The target is Activator of Hsp90 ATPase homologue 1/2-like C-terminal domain-containing protein.

Target sequence: MATFRARDRSSAVLQSSRSEVWAALTDPDLIARLTPYVTSIEAHGDRWTWRMGTIPVLGVSVAPKFTEVMELHPEERIVFTHDPEQPDEMTAVTGTYDLADHGDGGTEVSIDLEIAATLPLPGLTRIAVERVMAGVVKHMGTVFSRNLLKHLGEA

Starting binder: SLIKNLEEVIEIYEEGEKDLTKEFLKWYKAASGKEKEELLKEYLKIMKEFREFFKNLYEEIVEFIIEYAKENGIDLNQ

Computed backbone of the complex, before any changes:
Amino acid sequence: MATFRARDRSSAVLQSSRSEVWAALTDPDLIARLTPYVTSIEAHGDRWTWRMGTIPVLGVSVAPKFTEVMELHPEERIVFTHDPEQPDEMTAVTGTYDLADHGDGGTEVSIDLEIAATLPLPGLTRIAVERVMAGVVKHMGTVFSRNLLKHLGEA
Amino acid sequence: SLIKNLEEVIEIYEEGEKDLTKEFLKWYKAASGKEKEELLKEYLKIMKEFREFFKNLYEEIVEFIIEYAKENGIDLNQ
Repeated sequence: MATFRARDRSSAVLQSSRSEVWAALTDPDLIARLTPYVTSIEAHGDRWTWRMGTIPVLGVSVAPKFTEVMELHPEERIVFTHDPEQPDEMTAVTGTYDLADHGDGGTEVSIDLEIAATLPLPGLTRIAVERVMAGVVKHMGTVFSRNLLKHLGEA
Repeated sequence: SLIKNLEEVIEIYEEGEKDLTKEFLKWYKAASGKEKEELLKEYLKIMKEFREFFKNLYEEIVEFIIEYAKENGIDLNQ
């Protein structure tokens, strides 16, 4: 068993208001539609359970499920942490979205997240999968950002 | 940006290829006889699949760049 970590830090300036951005970021069905490789996000109270589609990685199919506890500070900040009541989940996602005013009525959105995953992979396969997953995370972030802009009518 | 995303993915691929080869050579040097043959087969299989994955990822990113250029009126003449 080996644990690997990936981190993504990025920001974007949007013409949409903090209220409009907040509505999009707190809509689990919308987020699932905008994020590649996501099958569903189910919200139960302050907990979001993400289910990913099958991602074939070097002969290993990975379909991670992870649950986040959502701490909401309306129109300012979302803090998400791995749900401590789900200790058996092999993937944990933790991080923040930060919303700040930008210019005349717009919003600067910042994301800082970390993914930790434990995989029973030996030797060369582990190295390959870690790099594949890093590439996937980078691409997911890019696609999500563009889809969000299109949803908000800015692209 | 999309170009920065492509640059970062290229770096991930290149570092991964380097790490895979270094780890293979470390084990290969320590192995003997039939173990060497099995390690080589494993390395070649993993390297082939690794390259194929990143080739497909590059194609997806390039398609994203092409779509962006068309939406923003950038002339794509060859």

All structures and changes in binding described here are computed predictions, not laboratory measurements.

## Round 1: Positions 16, 64, 68 and 71

In this model, G16W, F64Q, Y68W and E71I appear to leave the binder far worse at binding the target. The variant cannot be placed reliably. The binder's Gly16 lies close to target Ile127 and Arg131, where a tryptophan may not fit, and Ile71 cannot keep the glutamate's salt bridges to target Arg146 and Lys150. The starting design is kept.

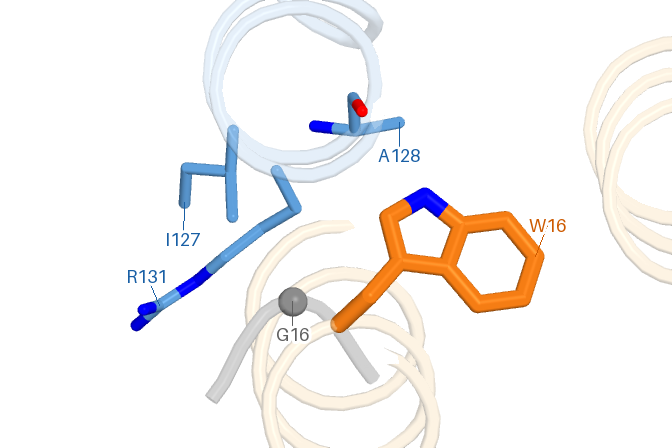
G16W beside target Ile127, Ala128 and Arg131, with the old residue gray, the new one orange and the target's residues blue. Each close-up shows one of several predicted models, with close polar atoms joined by dashes; only those that persist from model to model count as bonds in the text.

## Round 2: Positions 1, 5, 64 and 67

Carrying S1D, N5E, F64E and E67K, the modelled complex appears about as stable as that of the best design so far. Binder residue 5 shifts its hydrogen bond from target Thr142 to His139. Glu64 trades nonpolar contact for a salt bridge with target Arg146, while Lys67 brings a like charge near target Lys150. Gains and losses may cancel, and the edits are not kept.

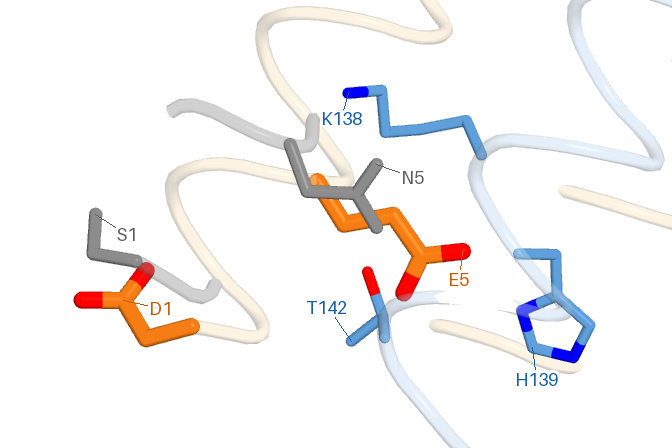
N5E and S1D with target Lys138, His139 and Thr142.

## Round 3: Positions 9, 15, 46 and 53

If the binder undergoes V9A, E15Q, I46S and F53L, its complex is predicted to form far less readily. Gln15 gives up a salt bridge to target Arg131, and Leu53 loses the ring's contact with target Val136, though it reaches Leu58 and Val129. Ser46 gains a hydrogen bond to the backbone of target Thr125, apparently too little to repay the shrinking of three hydrophobic side chains.

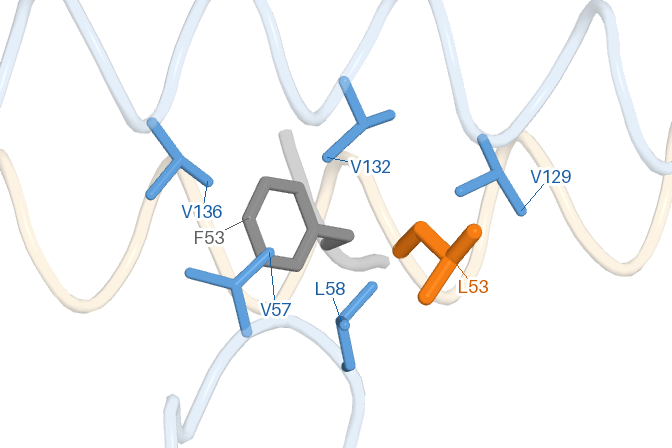
F53L among target Leu58, Val129, Val132 and Val136.

## Round 4: Positions 42, 50, 68 and 71

Swapped into the best design so far, E42R, F50W, Y68I and E71K greatly impair predicted binding. The binder's Phe50 rests against target Ala128, Arg131 and Val132; the larger tryptophan reaches Leu58 but leaves Val132. Lys71 reverses a charge and forfeits the salt bridges to target Arg146 and Lys150. Either change could outweigh the new contacts of Arg42 with target Pro122 and Leu124.

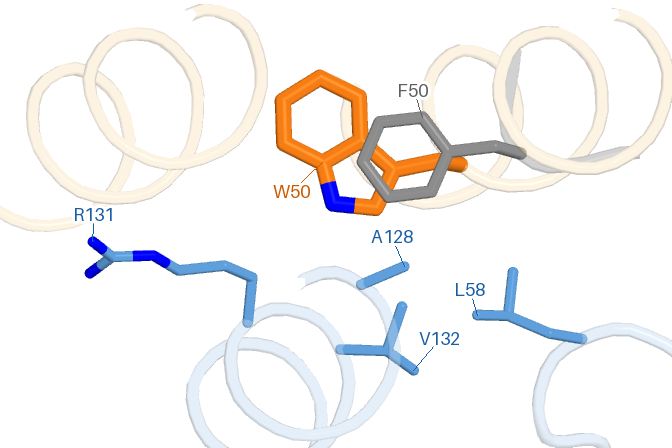
F50W with target Leu58, Ala128, Arg131 and Val132.

## Round 5: Positions 50 and 53

Put simply, F50G and F53L are expected to make this binder stick far less tightly. No dependable bound structure emerges. Both original rings touch target Val132, so removing one and shrinking the other probably hollows out the hydrophobic center of the interface. Glycine may also weaken the binder's second helix.

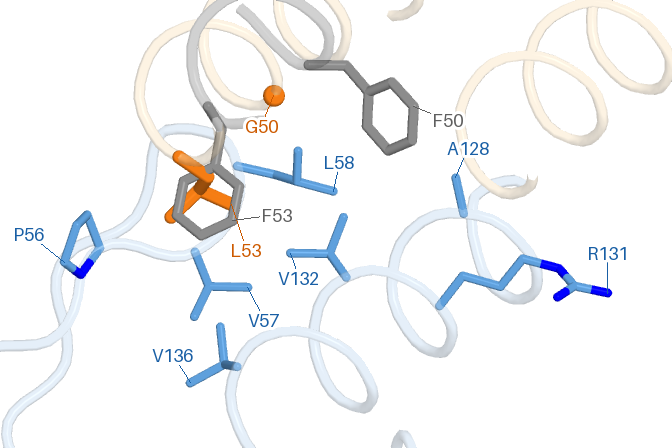
F50G and F53L near target Leu58, Ala128, Val132 and Val136.

## Round 6: Positions 12, 15, 50 and 53

In this model, I12H, E15V, F50D and F53V appear to leave the binder much worse at binding. Its placement is uncertain, so only the old contacts offer clues. Asp50 would bring a charge against the nonpolar target residues Ala128 and Val132, where shedding water is costly, and Val15 cannot pair with target Arg131.

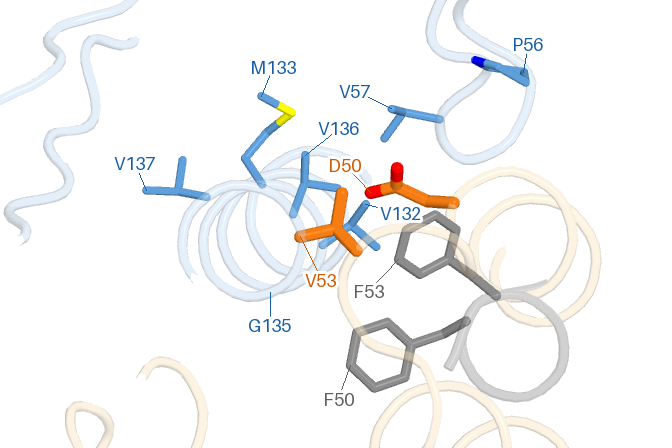
F50D and F53V, laid onto the earlier design's pose, near target Val132, Met133 and Val136.

## Round 7: Positions 19, 54, 60 and 71

With D19E, F54N, E60D and E71Q, the computed complex appears far less stable than that of the best design so far. The new contacts cannot be trusted. Small, polar Asn54 is probably a poor substitute for a ring lying against target Arg131 and Val132. The other edits alter the reach or charge of side chains that pair with target Arg131, His139, Arg146 and Lys150.

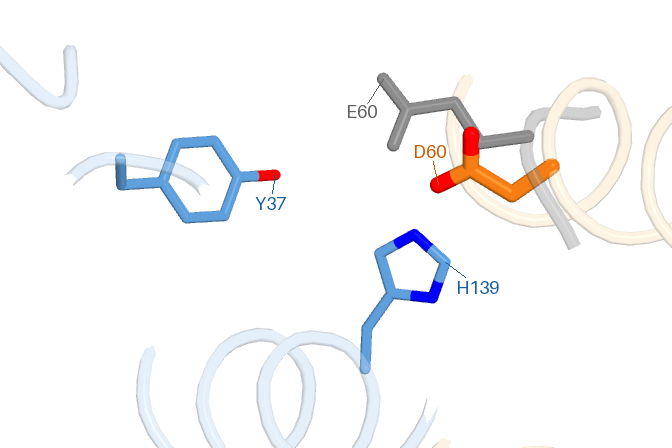
E60D, laid onto the earlier design's pose, with target Tyr37 and His139.

## Round 8: Positions 5 and 50

If the binder undergoes N5Q and F50W, the complex is expected to form much less readily. The prediction settles on no convincing arrangement. Lengthening Asn5 may disturb its hydrogen bond to target Thr142, and tryptophan may be too bulky for the site beside target Val132; the two effects cannot be separated.

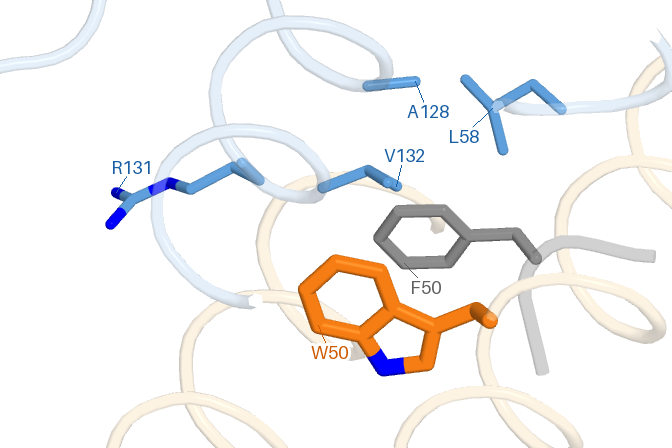
F50W beside target Leu58, Ala128, Arg131 and Val132.

## Round 9: Positions 27 and 64

Introduced into the best design so far, W27R and F64D boost predicted binding. Trp27 has no steady partner on the target, whereas Arg27 lies against target Gly123 and Leu124. Asp64 only grazes target Val143 and Arg146, which the phenylalanine touched more fully, but its negative charge may suit the nearby arginine. Neither edit can be credited alone, and both are carried forward.

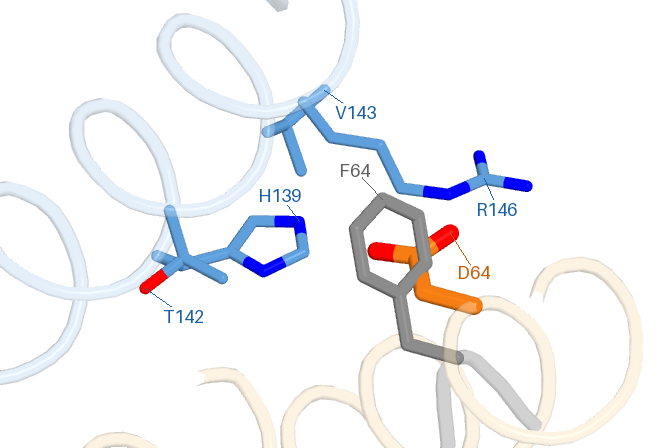
F64D with target His139, Thr142, Val143 and Arg146.

## Round 10: Positions 19, 27, 50 and 67

Put simply, D19L, R27I, F50W and E67Y make the binder stick far less tightly in the prediction. The variant has no reliable position on the target. Leu19 cannot form the aspartate's salt bridge with target Arg131, and the newly adopted Arg27 is gone. Trp50 again accompanies a large loss, which casts suspicion on it without isolating it.

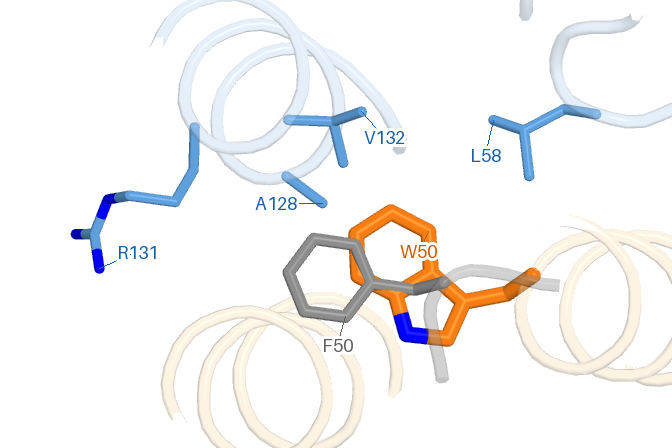
F50W and target Leu58, Ala128, Arg131 and Val132.

## Round 11: Positions 27 and 57

In this model, R27E and L57F appear to leave the binder worse at binding. The shorter Glu27 only brushes target Gly123 and Leu124. Phe57 meets target Gly135 and His139 just as leucine does, so its bulk wins no new partner, and the binder's Glu60 loses a hydrogen bond to target Tyr37. Either edit may be responsible.

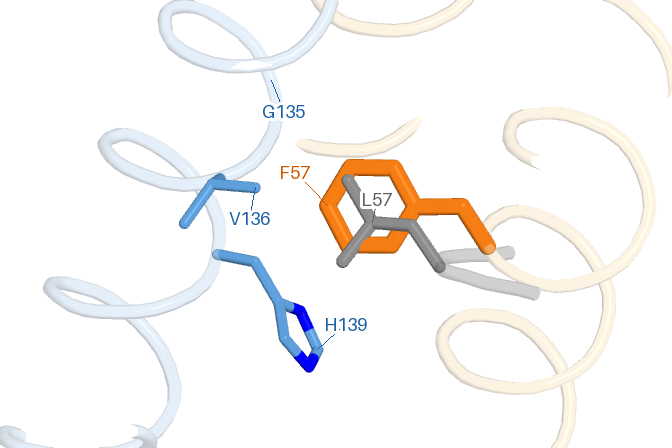
L57F against target Gly135, Val136 and His139.

## Round 12: Positions 46, 49, 68 and 71

Carrying I46E, E49N, Y68F and E71D, the modelled complex appears much less stable than that of the best design so far. Target Leu124 loses contact with both residue 46 and Phe24 of the binder, suggesting that a carboxylate suits this nonpolar spot poorly. The shorter Asp71 still pairs with target Arg146 but no longer with Lys150.

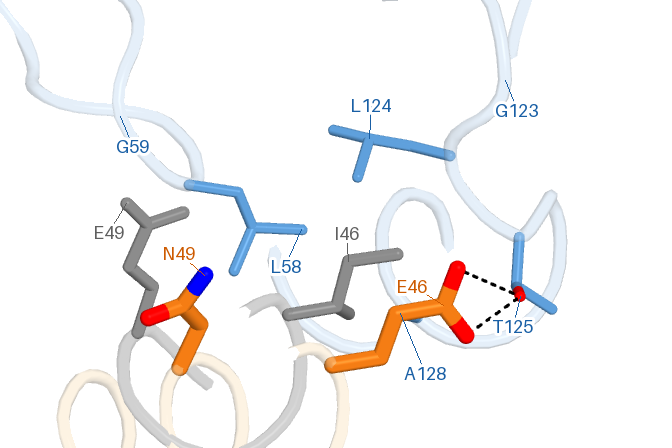
I46E and E49N near target Leu58, Gly59, Leu124 and Thr125.

## Round 13: Positions 12, 46, 49 and 68

If the binder undergoes I12E, I46W, E49A and Y68Q, its complex is predicted to form far less readily. Glu12 gains a salt bridge to target Arg131 but gives up contact with Ala134, and the binder's Glu8 loses its bridge to target Lys138. Trp46 reaches target Leu58 and Pro122, while Leu124 again parts from binder residues 46 and 24. The new contacts apparently cannot replace the fit of the isoleucines.

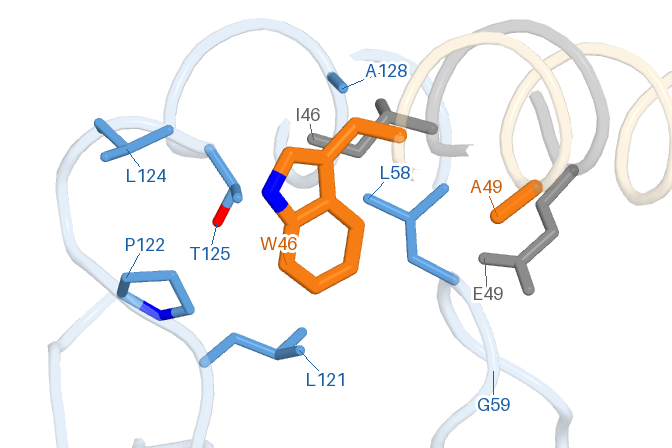
I46W and E49A near target Leu58, Pro122, Leu124 and Thr125.

## Round 14: Positions 15 and 49

Swapped into the best design so far, E15F and E49R impair predicted binding. Phe15, like the glutamate it replaces, hardly engages target Arg131. Arg49 stays against target Leu58 and adds a hydrogen bond to its backbone. These local contacts do not explain the decline, although the binder's Phe24 once more loses target Leu124.

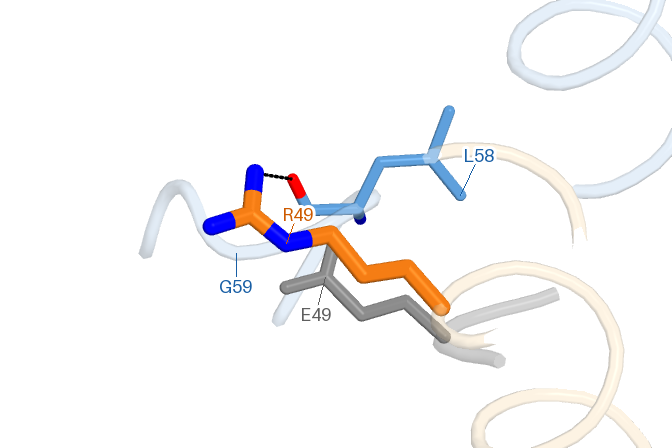
E49R beside target Leu58 and Gly59.

## Round 15: Positions 5, 9, 20 and 50

Put simply, N5H, V9I, L20F and F50Y are predicted to make this binder stick more tightly. His5 forms hydrogen bonds with both target His139 and Thr142. Ile9, one carbon larger than valine, settles against target Gly135 and Lys138, and Phe20 meets target Ile127 and Ala128 in place of Leu124. Tyr50 preserves the phenylalanine's contacts, including target Val132.

These modest enlargements may fill the interface better, enough to offset the lost salt bridge between binder Glu8 and target Lys138. All four edits share the credit and are carried forward.

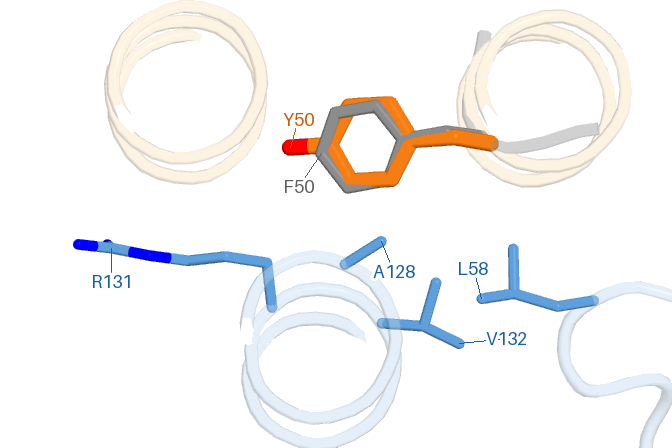
F50Y with target Leu58, Ala128, Arg131 and Val132.

## Round 16: Positions 5, 27, 49 and 54

In this model, H5Q, R27F, E49T and F54Y appear to leave the binder far worse at binding. Gln5 keeps the hydrogen bond to target His139 but not the one to Thr142, and Thr49 loses one to the backbone of target Gly59. Phe27 still touches target Leu124. Tyr54 bonds to the backbone of target Arg131 but leaves Val132, possibly a poor exchange.

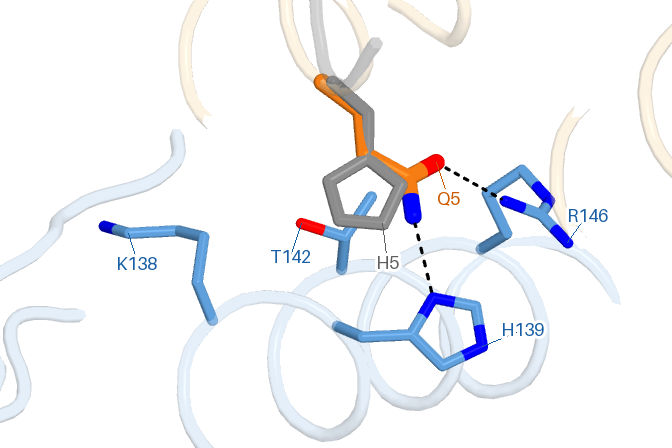
H5Q with target Lys138, His139, Thr142 and Arg146.

## What the target wants

The best design overall comes from round 15. It carries N5H, V9I, L20F, W27R, F50Y and F64D, has a confidently modelled interface, and is predicted to bind far better than the start.

Final binder: SLIKHLEEIIEIYEEGEKDFTKEFLKRYKAASGKEKEELLKEYLKIMKEYREFFKNLYEEIVEDIIEYAKENGIDLNQ

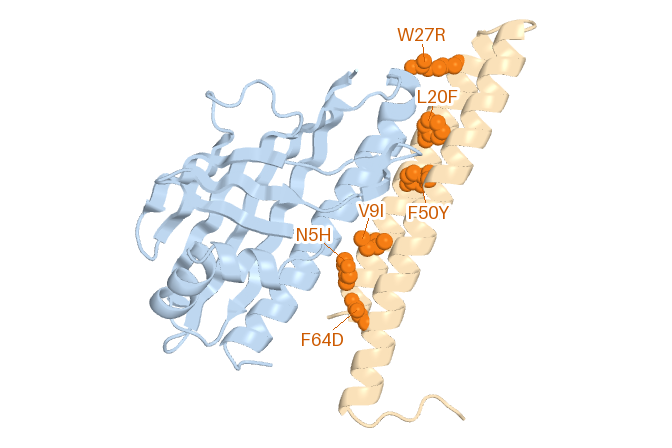
The final complex, with the target pale blue, the binder pale orange and the side chains that differ from the start as orange spheres.

The predictions favor an aromatic center around target Val132, with phenylalanine or tyrosine at binder position 50 and phenylalanines at 53 and 54. The binder's Ile9, Ile12, Phe20, Ile46 and Leu57 extend this nonpolar surface along the target from Thr125 to His139.

Around it, they favor polar side chains matched to their neighbors: histidine at 5 for target His139 and Thr142, glutamate at 60 for His139, and acids at 15 and 19 for Arg131. The favored design also places Arg27 against target Leu124 and Glu49 beside target Leu58 and Gly59, and position 64 accepts an acid in place of a ring.

Because the edits come in groups, the cautions are inferences. The predictions argue against shrinking or charging the central rings, placing tryptophan at 50, replacing Ile46 with a polar or much bulkier residue, and removing the acids that face the target's basic residues. A new hydrogen bond or salt bridge is no assurance of better predicted binding when nonpolar contact is lost along with it.